# Designing a Minibinder Against a Helical Face of a Rhodococcus DNA Topoisomerase

The target is a DNA topoisomerase (ATP-hydrolyzing) from an unclassified Rhodococcus, or possibly one domain of it. Enzymes of this family change the winding of DNA by cutting and rejoining its strands.

Target sequence: MSESMTGHGERLRVLRALQLCLDNTVEVMSVVAQSTDDDSAVAALKVRFGFDDLQARAVLAMQIRRFSATENAQLKREIAELEAALK

The binder is a 92-residue helical minibinder.

Starting binder sequence: PPEVLRKAKELAERGEVTEEEREELRRMAEEFFEEHGIDRSFGNVFLDFLDPALSDIAKAGRSSGEEREKALKKARTNIEMMLRMSKAILAN

Here is the predicted structure of the unmutated complex.
């Protein structure tokens, strides 16, 4: 269905991965901290959270400032807006 | 954004980047996102790939041999992610 439609669906898919990370911060950090390099961290994130390659690398690349309450709130609003636009 | 991607690829081929060039690319990306109304969080993901790619190209510029090639390989991986995101932006 519409998860493959246009750029809105693809953007939503990526933002949902970020939201899952913010909702599971301790587990994500634990997985990354136990990894020996970026590629093994990406592989572990893909297995643990069901991410594809882009999603896992986006999560790994997040600047720590993105974890703030303000940024989290912005992300939630944008996800809701994209979801509304796709209905 | 096509122009940002083209320039990033050129810099990765050249194997070095100045601070002025880094600032210009960030500005070009930010202007593109503002002009096209791109979600702030999605634009931030693009920048989170761009920044380390440029940092690795800068590192390559002050390195040689294996260290230089390792830095450029990491930069190219981040540029590939930028390409995938740019395609998602342009797919209307």
């Amino acid at each position: 269905m519409s998860e493959s439609m246009t750029g809105h669906g693809e953007r939503l898919r990526v933002l949902r991965a970020l939201q899952l990370c913010l909702d599971n911060t301790v587990e994500v950090m634990s997985v990354v901290a136990q990894s020996t390099d970026d590629d093994s961290a990406v592989a572990a994130l893909k297995v643990r959270f069901g991410f594809d390659d882009l999603q896992a690398r986006a999560v790994l690349a997040m600047q720590i400032r993105r974890f703030s309450a303000t940024e989290n709130a912005q992300l939630k609003r944008e996800i809701a807006e994209l979801e509304a636009a796709l209905k | 954004p096509p122009e940002v991607l083209r320039k990033a690829k050129e810099l990765a081929e050249r194997g070095e980047v100045t601070e002025e060039e880094r600032e210009e690319l960030r500005r070009m990306a930010e202007e593109f996102f503002e002009e096209h109304g791109i979600d702030r969080s999605f634009g931030n993901v693009f920048l989170d790939f761009l920044d380390p790619a440029l940092s690795d190209i800068a590192k390559a510029g002050r390195s040689s041999g294996e260290e230089r090639e390792k830095a450029l390989k990491k930069a190219r991986t981040n540029i590939e992610m930028m390409l995938r995101m740019s395609k998602a932006i342009l797919a209307n």

The site poses a mixed chemical problem. The target offers a greasy strip made of V14, L15, L18, L54, A58 and A61, but charged side chains crowd around it: R11, R57 and R66 on the positive side, E10, E71 and E78 on the negative. A binder must bury oily surface and also give those charges suitable partners. The starting design works mainly through its third helix. There, F42, V45 and F49 cover the greasy strip, while D48 pairs with the target's R66 and hydrogen-bonds to its Q63. In the loop just before, D39 forms a salt bridge with the target's R11. The fourth helix adds T77, M81, R84 and M85 near the target's L54 and R57.

All structures and binding outcomes described here were computed by a predictive model; none was measured.

In each step, mutations were made to the parent, the best design up to that point.

## Step 1: F42E, D48W and T77A

Two mutations fell on the third helix and one, T77A, on the fourth. Together they were predicted to be strongly deleterious, so the starting design remained the parent. In the parent, F42 lay against the target's R11, V14 and L15, D48 held R66 and Q63, and T77 touched R57. The model found no dependable placement for the variant, so its new contacts cannot be read. A plausible reason for the drop is charge: F42E put an acid on an oily patch, while D48W removed the acid that had paired with R66. The three changes cannot be separated.

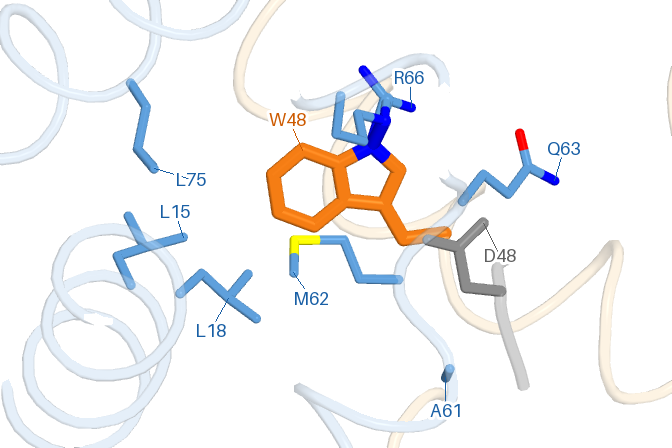
Close-up of D48W near the target's A61, Q63 and R66, with the old side chain in gray, the new one in orange and the target's residues in blue. In every panel, a dashed line is a polar contact in that particular model; only those that persist from model to model count as bonds in the text.

## Step 2: I38T, R40W and N44P

I38 sat in the loop before the third helix and had no lasting contact with the target; R40 and N44 were on the helix itself. Computed binding went down sharply, and the parent was kept. R40 had rested on the target's Q74, with its backbone hydrogen-bonded to E78. W40 kept both and spread over much more, including L15, L18, M62, R66 and L75. P44 still touched R66, as N44 had. Elsewhere, F42 lost V14 and L15, and the binder's D39 came close to the like-charged E78. More contact at one position clearly did not guarantee better predicted binding. Proline fits poorly within a helix, which may have contributed, though the group does not isolate it.

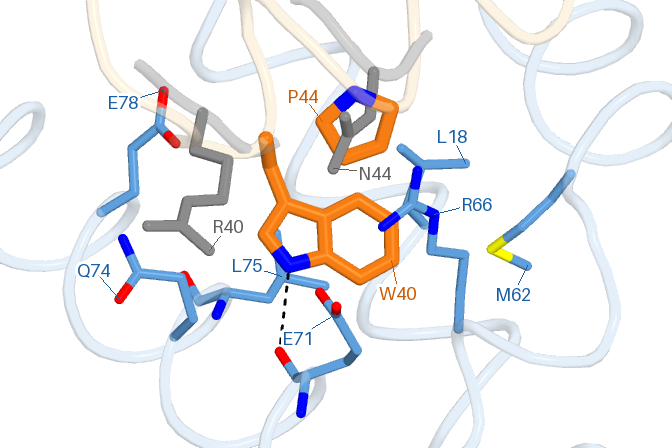
Close-up of R40W and N44P, with the target's M62, R66, E71, Q74, L75 and E78 among the residues drawn.

## Step 3: R40K, F42W, D48T and F49S

All four mutations were on the third helix. The group was predicted to diminish binding greatly, and the parent stayed in place. Before the change, F49 had packed against the target's L54, R57, A58 and A61, F42 had covered R11, V14 and L15, and D48 had bonded to R66 and Q63. No trustworthy pose came back for the variant. Serine is smaller and more polar than phenylalanine, and threonine carries no charge to offer R66, so lost burial and a lost salt bridge are likely contributors. Their shares are unknown.

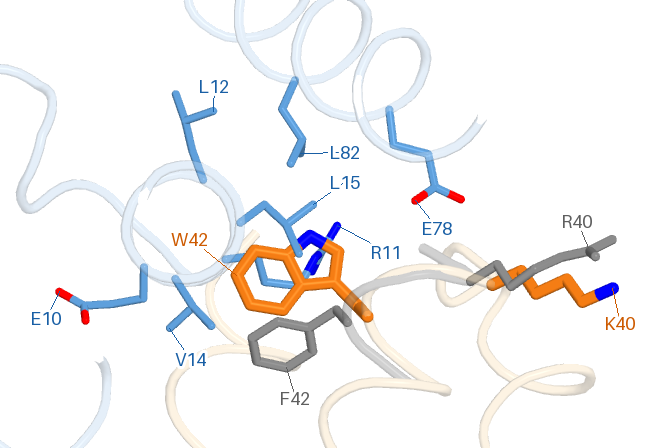
Close-up of F42W and R40K, with the variant laid onto the earlier design's pose near the target's R11, V14, L15 and E78.

## Step 4: F42W

This step tested one third-helix position alone. Predicted affinity decreased, by a plain margin rather than a collapse, and the parent was retained. F42 had touched the target's R11, V14 and L15; W42 kept R11 and V14 but lost L15. Nearby, V45 also let go of V14. The likely reason is size: the bulkier tryptophan seems not to fit the space that phenylalanine filled.

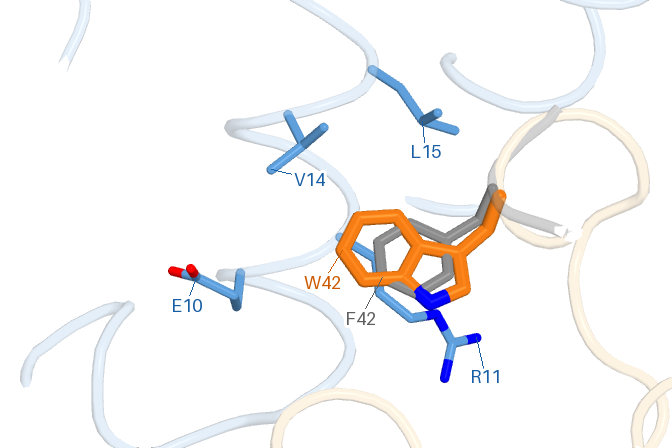
Close-up of F42W beside the target's E10, R11, V14 and L15.

## Step 5: T77R

T77 was on the fourth helix, resting on the target's R57. Replacing it with arginine was predicted to be neutral, and the parent was not replaced. R77 formed a salt bridge with the target's D39 (not the binder residue of the same number), but it also sat near R57, which carries the same charge. The binder's R84 gained a salt bridge with D53, while M81 lost its contact with L54. Attraction and repulsion may roughly have cancelled.

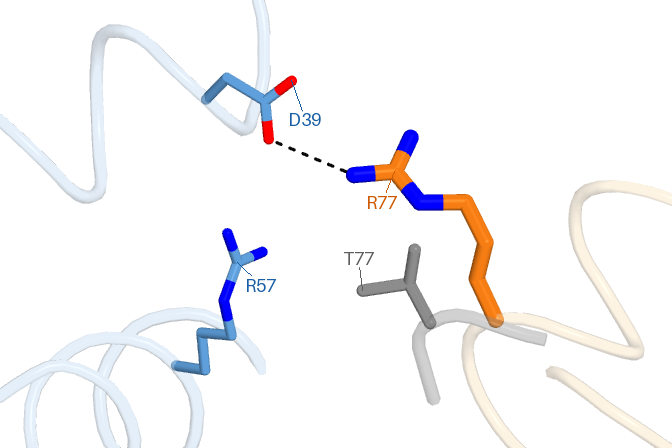
Close-up of T77R with the target's D39 and R57.

## Step 6: R40H

Position 40 opens the third helix, facing the target's Q74 and E78. With histidine there, computed binding went up, and this variant became the parent. R40 had packed on Q74 and used its backbone to hydrogen-bond E78. H40 kept both and added a hydrogen bond to E71, while the binder's D51 gained one to Q63. The extra polar contacts probably helped, histidine being well able to hydrogen-bond with an acid.

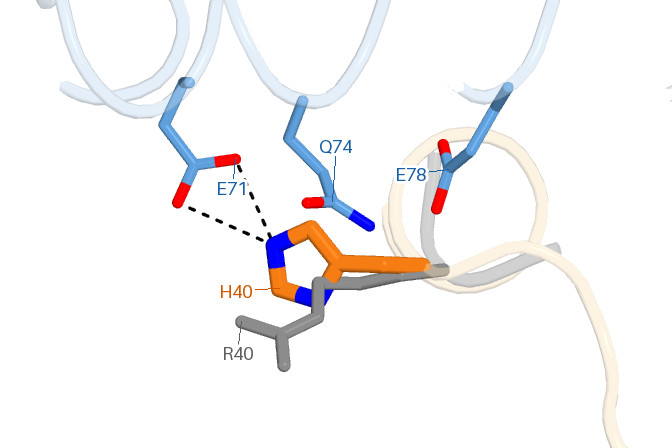
Close-up of R40H with the target's E71, Q74 and E78.

## Step 7: S41T, F42P and A88E

The first two mutations were neighbors on the third helix; the last was on the fourth, beside the target's E10. Predicted affinity decreased by a large amount, leaving the parent unchanged. T41 kept the hydrogen bonds of S41 to E78 and the contact with L15, and added L75. P42 held R11 and L15 but lost V14. E88 still touched E10, now with two negative charges close together. D48 also lost part of its hold on Q63. That repulsion and a proline within a helix are both reasonable suspects, but the step cannot divide the blame.

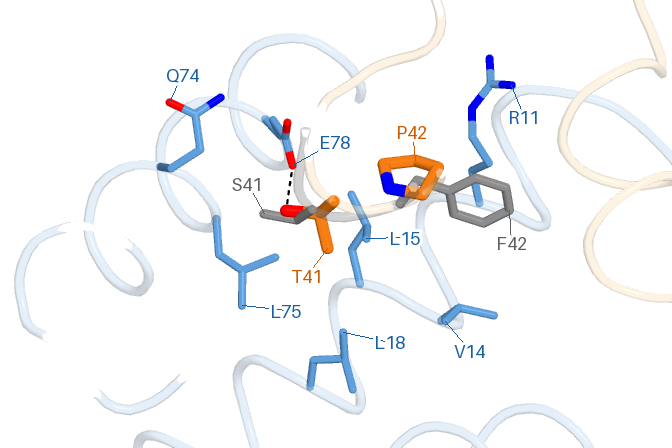
Close-up of S41T and F42P among target residues including R11, V14, L15, L75 and E78.

## Step 8: F49Y, A91E and N92L

F49 was in the middle of the third helix, while A91 and N92 lay at the chain's end, where both only grazed the target. The set was predicted to be strongly deleterious, and the parent carried on. Y49 gained a hydrogen bond to the target's D53 and kept L54 and R57, but lost A58 and A61. E91 formed a salt bridge with R11, and L92 settled on H8. The whole binder shifted: D39 swapped R11 for R66, and H40 lost both E71 and Q74. One possible reading is that E91 competed with D39 for R11, since both are acids.

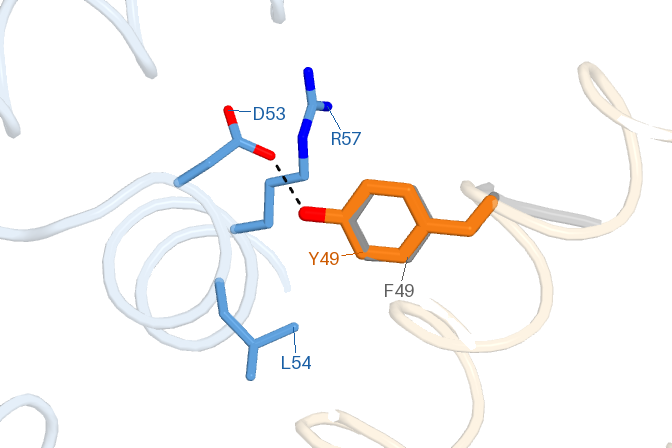
Close-up of F49Y with the target's D53, L54 and R57, the old binder being laid onto the new pose.

## Step 9: S41T, K87A and A91K

S41 was on the third helix, bonded to the target's E78; K87 and A91 were on the fourth. Computed binding went down heavily, so the parent held its place. T41 again kept its hydrogen bonds to E78 and added L75. K87 had made no lasting contact, and neither did A87. K91 lay against T6. Away from the mutated sites, V45 lost V14, D48 lost its bond to the backbone of Q63, and D51 lost its bond to Q63. These losses agree with the direction of the result, but the contacts do not show which mutation caused them.

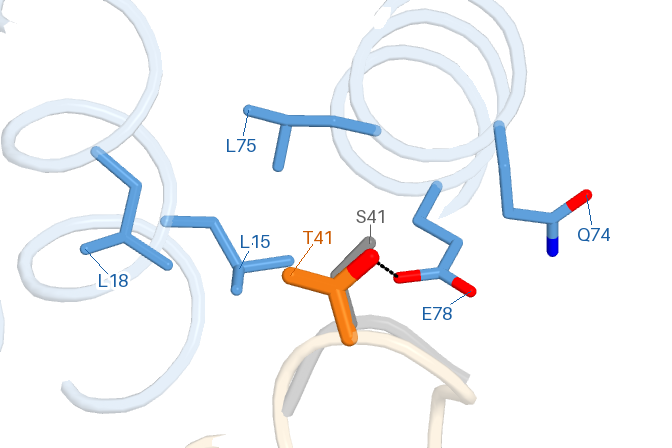
Close-up of S41T with the target's L15, L18, Q74, L75 and E78.

## Step 10: F42Y, P52D and N78K

F42 and P52 were on the third helix and N78 was on the fourth; only F42 had touched the target steadily. The trio was predicted to boost binding, and it became the new parent. Y42 kept all three of F42's partners, R11, V14 and L15. D52 came just within reach of A61, and K78 just within reach of the target's D38. D39 now packed on R11 as well, and V45 on A58. Tyrosine keeps the aromatic ring while adding a polar group, which may suit a spot that is part oily and part charged. The gain still belongs to the three together.

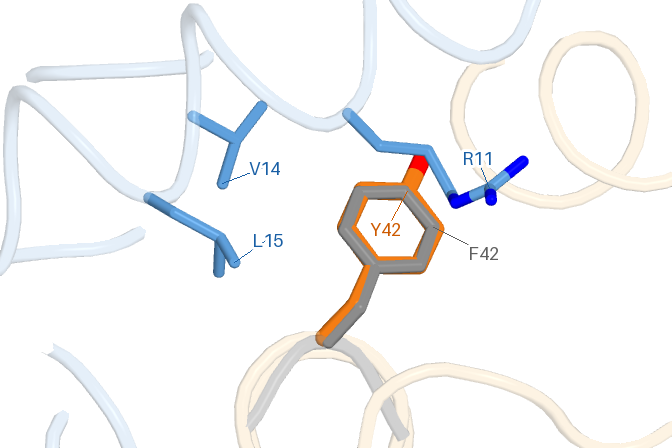
Close-up of F42Y with the target's R11, V14 and L15.

## Step 11: Y42K, N44E, V45L and R84F

Three mutations sat on the third helix and R84F on the fourth. Predicted affinity decreased greatly, and the parent was kept. It had used Y42 on R11, V14 and L15, N44 to hydrogen-bond R66, V45 on V14, L18 and A58, and R84 against L54. The variant's pose was too uncertain to interpret. Y42K placed a positive charge where the target already has R11, so repulsion is one likely factor among four changes.

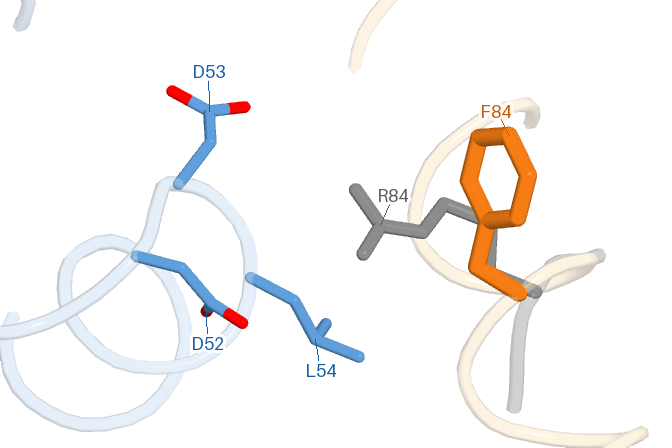
Close-up of R84F near the target's D52, D53 and L54, with the variant laid onto the earlier design's pose.

## Step 12: D39N, N44L, F49W and A88K

These mutations ran from the loop (D39) through the third helix to the fourth (A88). They were predicted to diminish binding by a wide margin, and the parent stood. N39 could only hydrogen-bond to the target's R11, where D39 had made a salt bridge. L44 still touched R66 but lost the hydrogen bond. W49 kept R57 and A61 but gave up L54 and A58, and K88 stayed against E10. Swapping charged and polar partners for neutral or oily ones probably weakened the hold on the two arginines, though no single change can be held responsible.

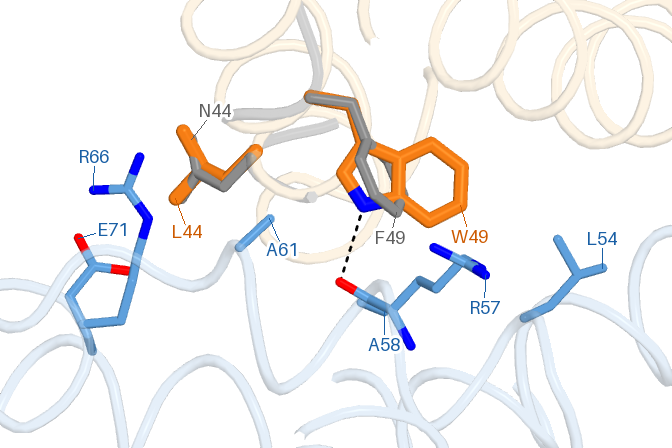
Close-up of F49W and N44L, with the target's L54, R57, A58, A61, R66 and E71.

## Step 13: R26K, D48G and A88V

R26, on the second helix, had no steady contact; D48 and A88 were on the third and fourth. Computed binding went down by a large amount, and the parent remained. G48 lost everything D48 had provided: the salt bridge with R66 and the hydrogen bonds to Q63. V88 actually gained contact, reaching G7 and R11 as well as E10. Glycine has no side chain with which to replace the acid, so D48G is the likeliest source of the loss, although it was not tested alone.

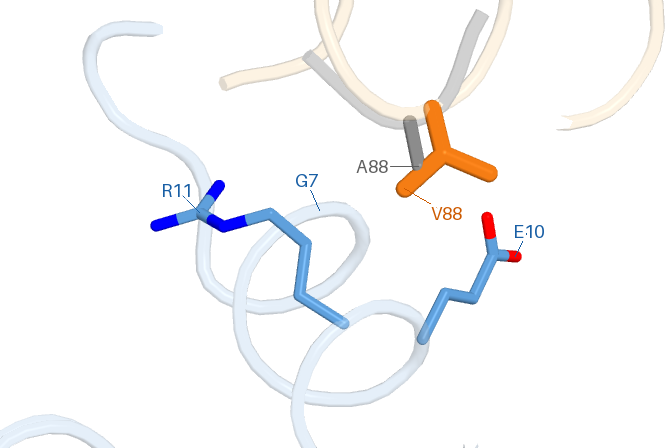
Close-up of A88V with the target's G7, E10 and R11.

## Step 14: V45I, D52N, L54F and R84K

The first three were on the third helix; R84K was on the fourth. The set was predicted to be neutral, so the parent was not replaced. I45 traded V14 for M62 while keeping L18 and A58. N52 gained a hydrogen bond to the backbone of A61. The binder's own L54 had no steady contact, and F54 had none either. K84 only skimmed the target's L54, where R84 had packed, but it preserved the positive charge. Small gains and losses may have offset one another.

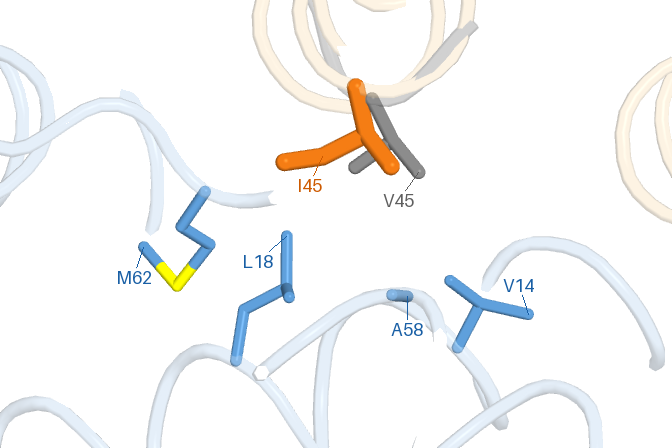
Close-up of V45I with the target's V14, L18, A58 and M62.

## Step 15: R22A, H40R, G43A and V45A

R22 was on the second helix and the others were on the third; H40R restored the starting residue. Together they were predicted to be beneficial, and the variant became the parent. R40 lost histidine's hydrogen bond to E71 but kept Q74 and E78. A45 merely brushed L18, where V45 had also covered V14 and A58. Neither position 22 nor 43 touched the target steadily before or after. The contacts therefore do not explain the gain. Alanine does favor a helix more than glycine does, so G43A may have steadied the binder itself.

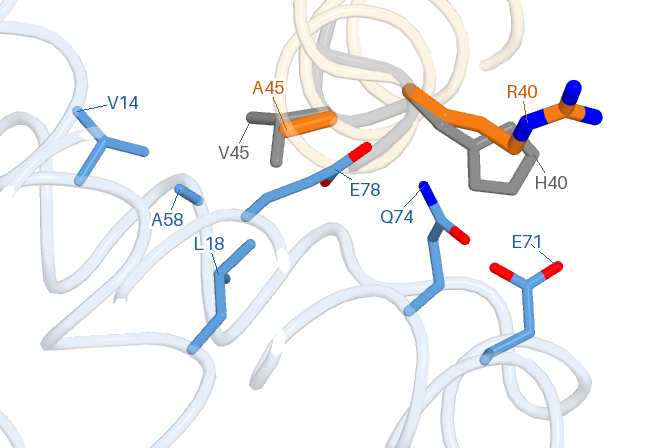
Close-up of H40R and V45A with the target's V14, L18, A58, E71, Q74 and E78.

## Step 16: R84A

R84 was on the fourth helix, packed on the target's L54. Shortening it to alanine, with no other change, was predicted to be strongly deleterious, and the parent was retained. No reliable pose emerged for the variant. Alanine lacks both the length and the positive charge of arginine, and losing either could matter here.

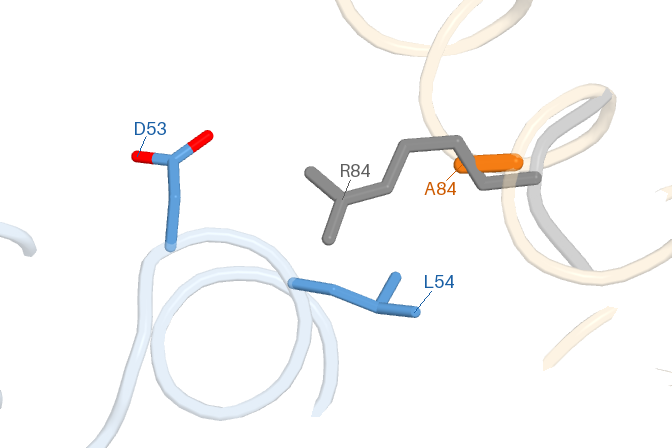
Close-up of R84A near the target's D53 and L54, with the variant laid onto the earlier design's pose.

## Step 17: A88S

A88 was on the fourth helix, its backbone hydrogen-bonded to the target's R11. The change to serine was predicted to be neutral, and the parent stayed. S88 rested on E10, while the bond to R11 no longer appeared. Serine is nearly as small as alanine, which may be why so little changed.

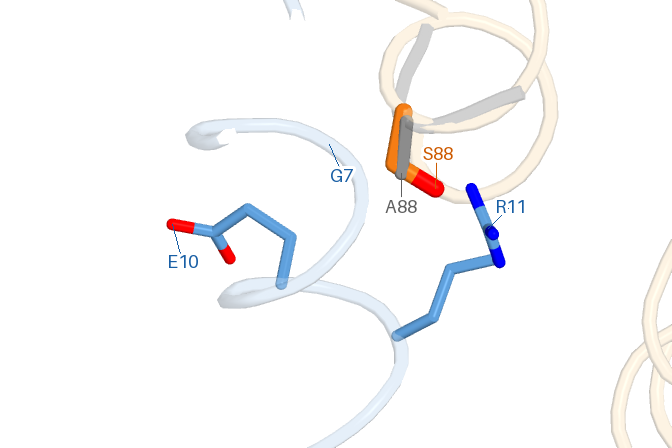
Close-up of A88S with the target's G7, E10 and R11.

## The best design

The best design was the variant from step 15. It differs from the start by R22A, F42Y, G43A, V45A, P52D and N78K, and its predicted affinity is far higher.

Final binder sequence: PPEVLRKAKELAERGEVTEEEAEELRRMAEEFFEEHGIDRSYANAFLDFLDDALSDIAKAGRSSGEEREKALKKARTKIEMMLRMSKAILAN

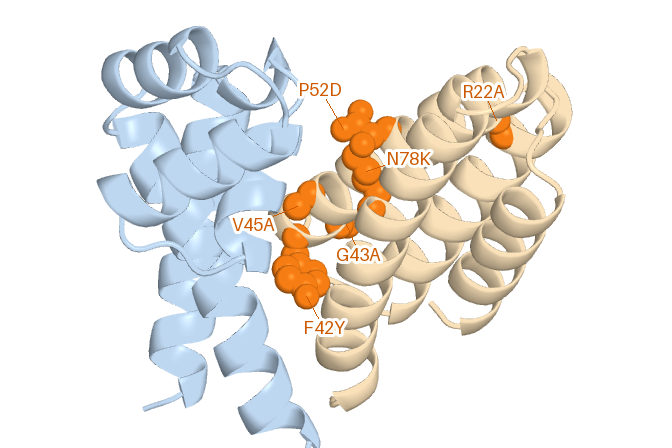
The whole final complex, with the target in pale blue, the binder in pale orange and the side chains that differ from the start shown as orange spheres.

## What this target wants from a binder

The predictions favor a third helix that combines aromatic, acidic and small residues. Position 42 wants a mid-sized ring over R11, V14 and L15: phenylalanine and tyrosine both served, while tryptophan alone lowered predicted binding. Position 49 appears to want phenylalanine over L54, R57, A58 and A61, and position 48 an aspartate for R66 and Q63. Every replacement at those two positions fell in a group that lost heavily, so the case is consistent but not isolated. D39, facing R11, rests on similar, thinner evidence.

Position 84 has the clearest single test: it wants a long, positively charged side chain near L54. Alanine alone cost much, whereas lysine was tolerated within a neutral group. Position 40 accepted arginine or histidine beside Q74 and E78, and position 77 tolerated arginine. Position 45 can be as small as alanine, and position 88 is best kept small.

The predictions advise against proline at positions 42 and 44 and against new charges at 88 and 91, though always with the caution that those mutations came in groups. They also warn against counting contacts: W40 touched more of the target in a variant predicted to bind far worse, and A45 touched less in one predicted to bind better.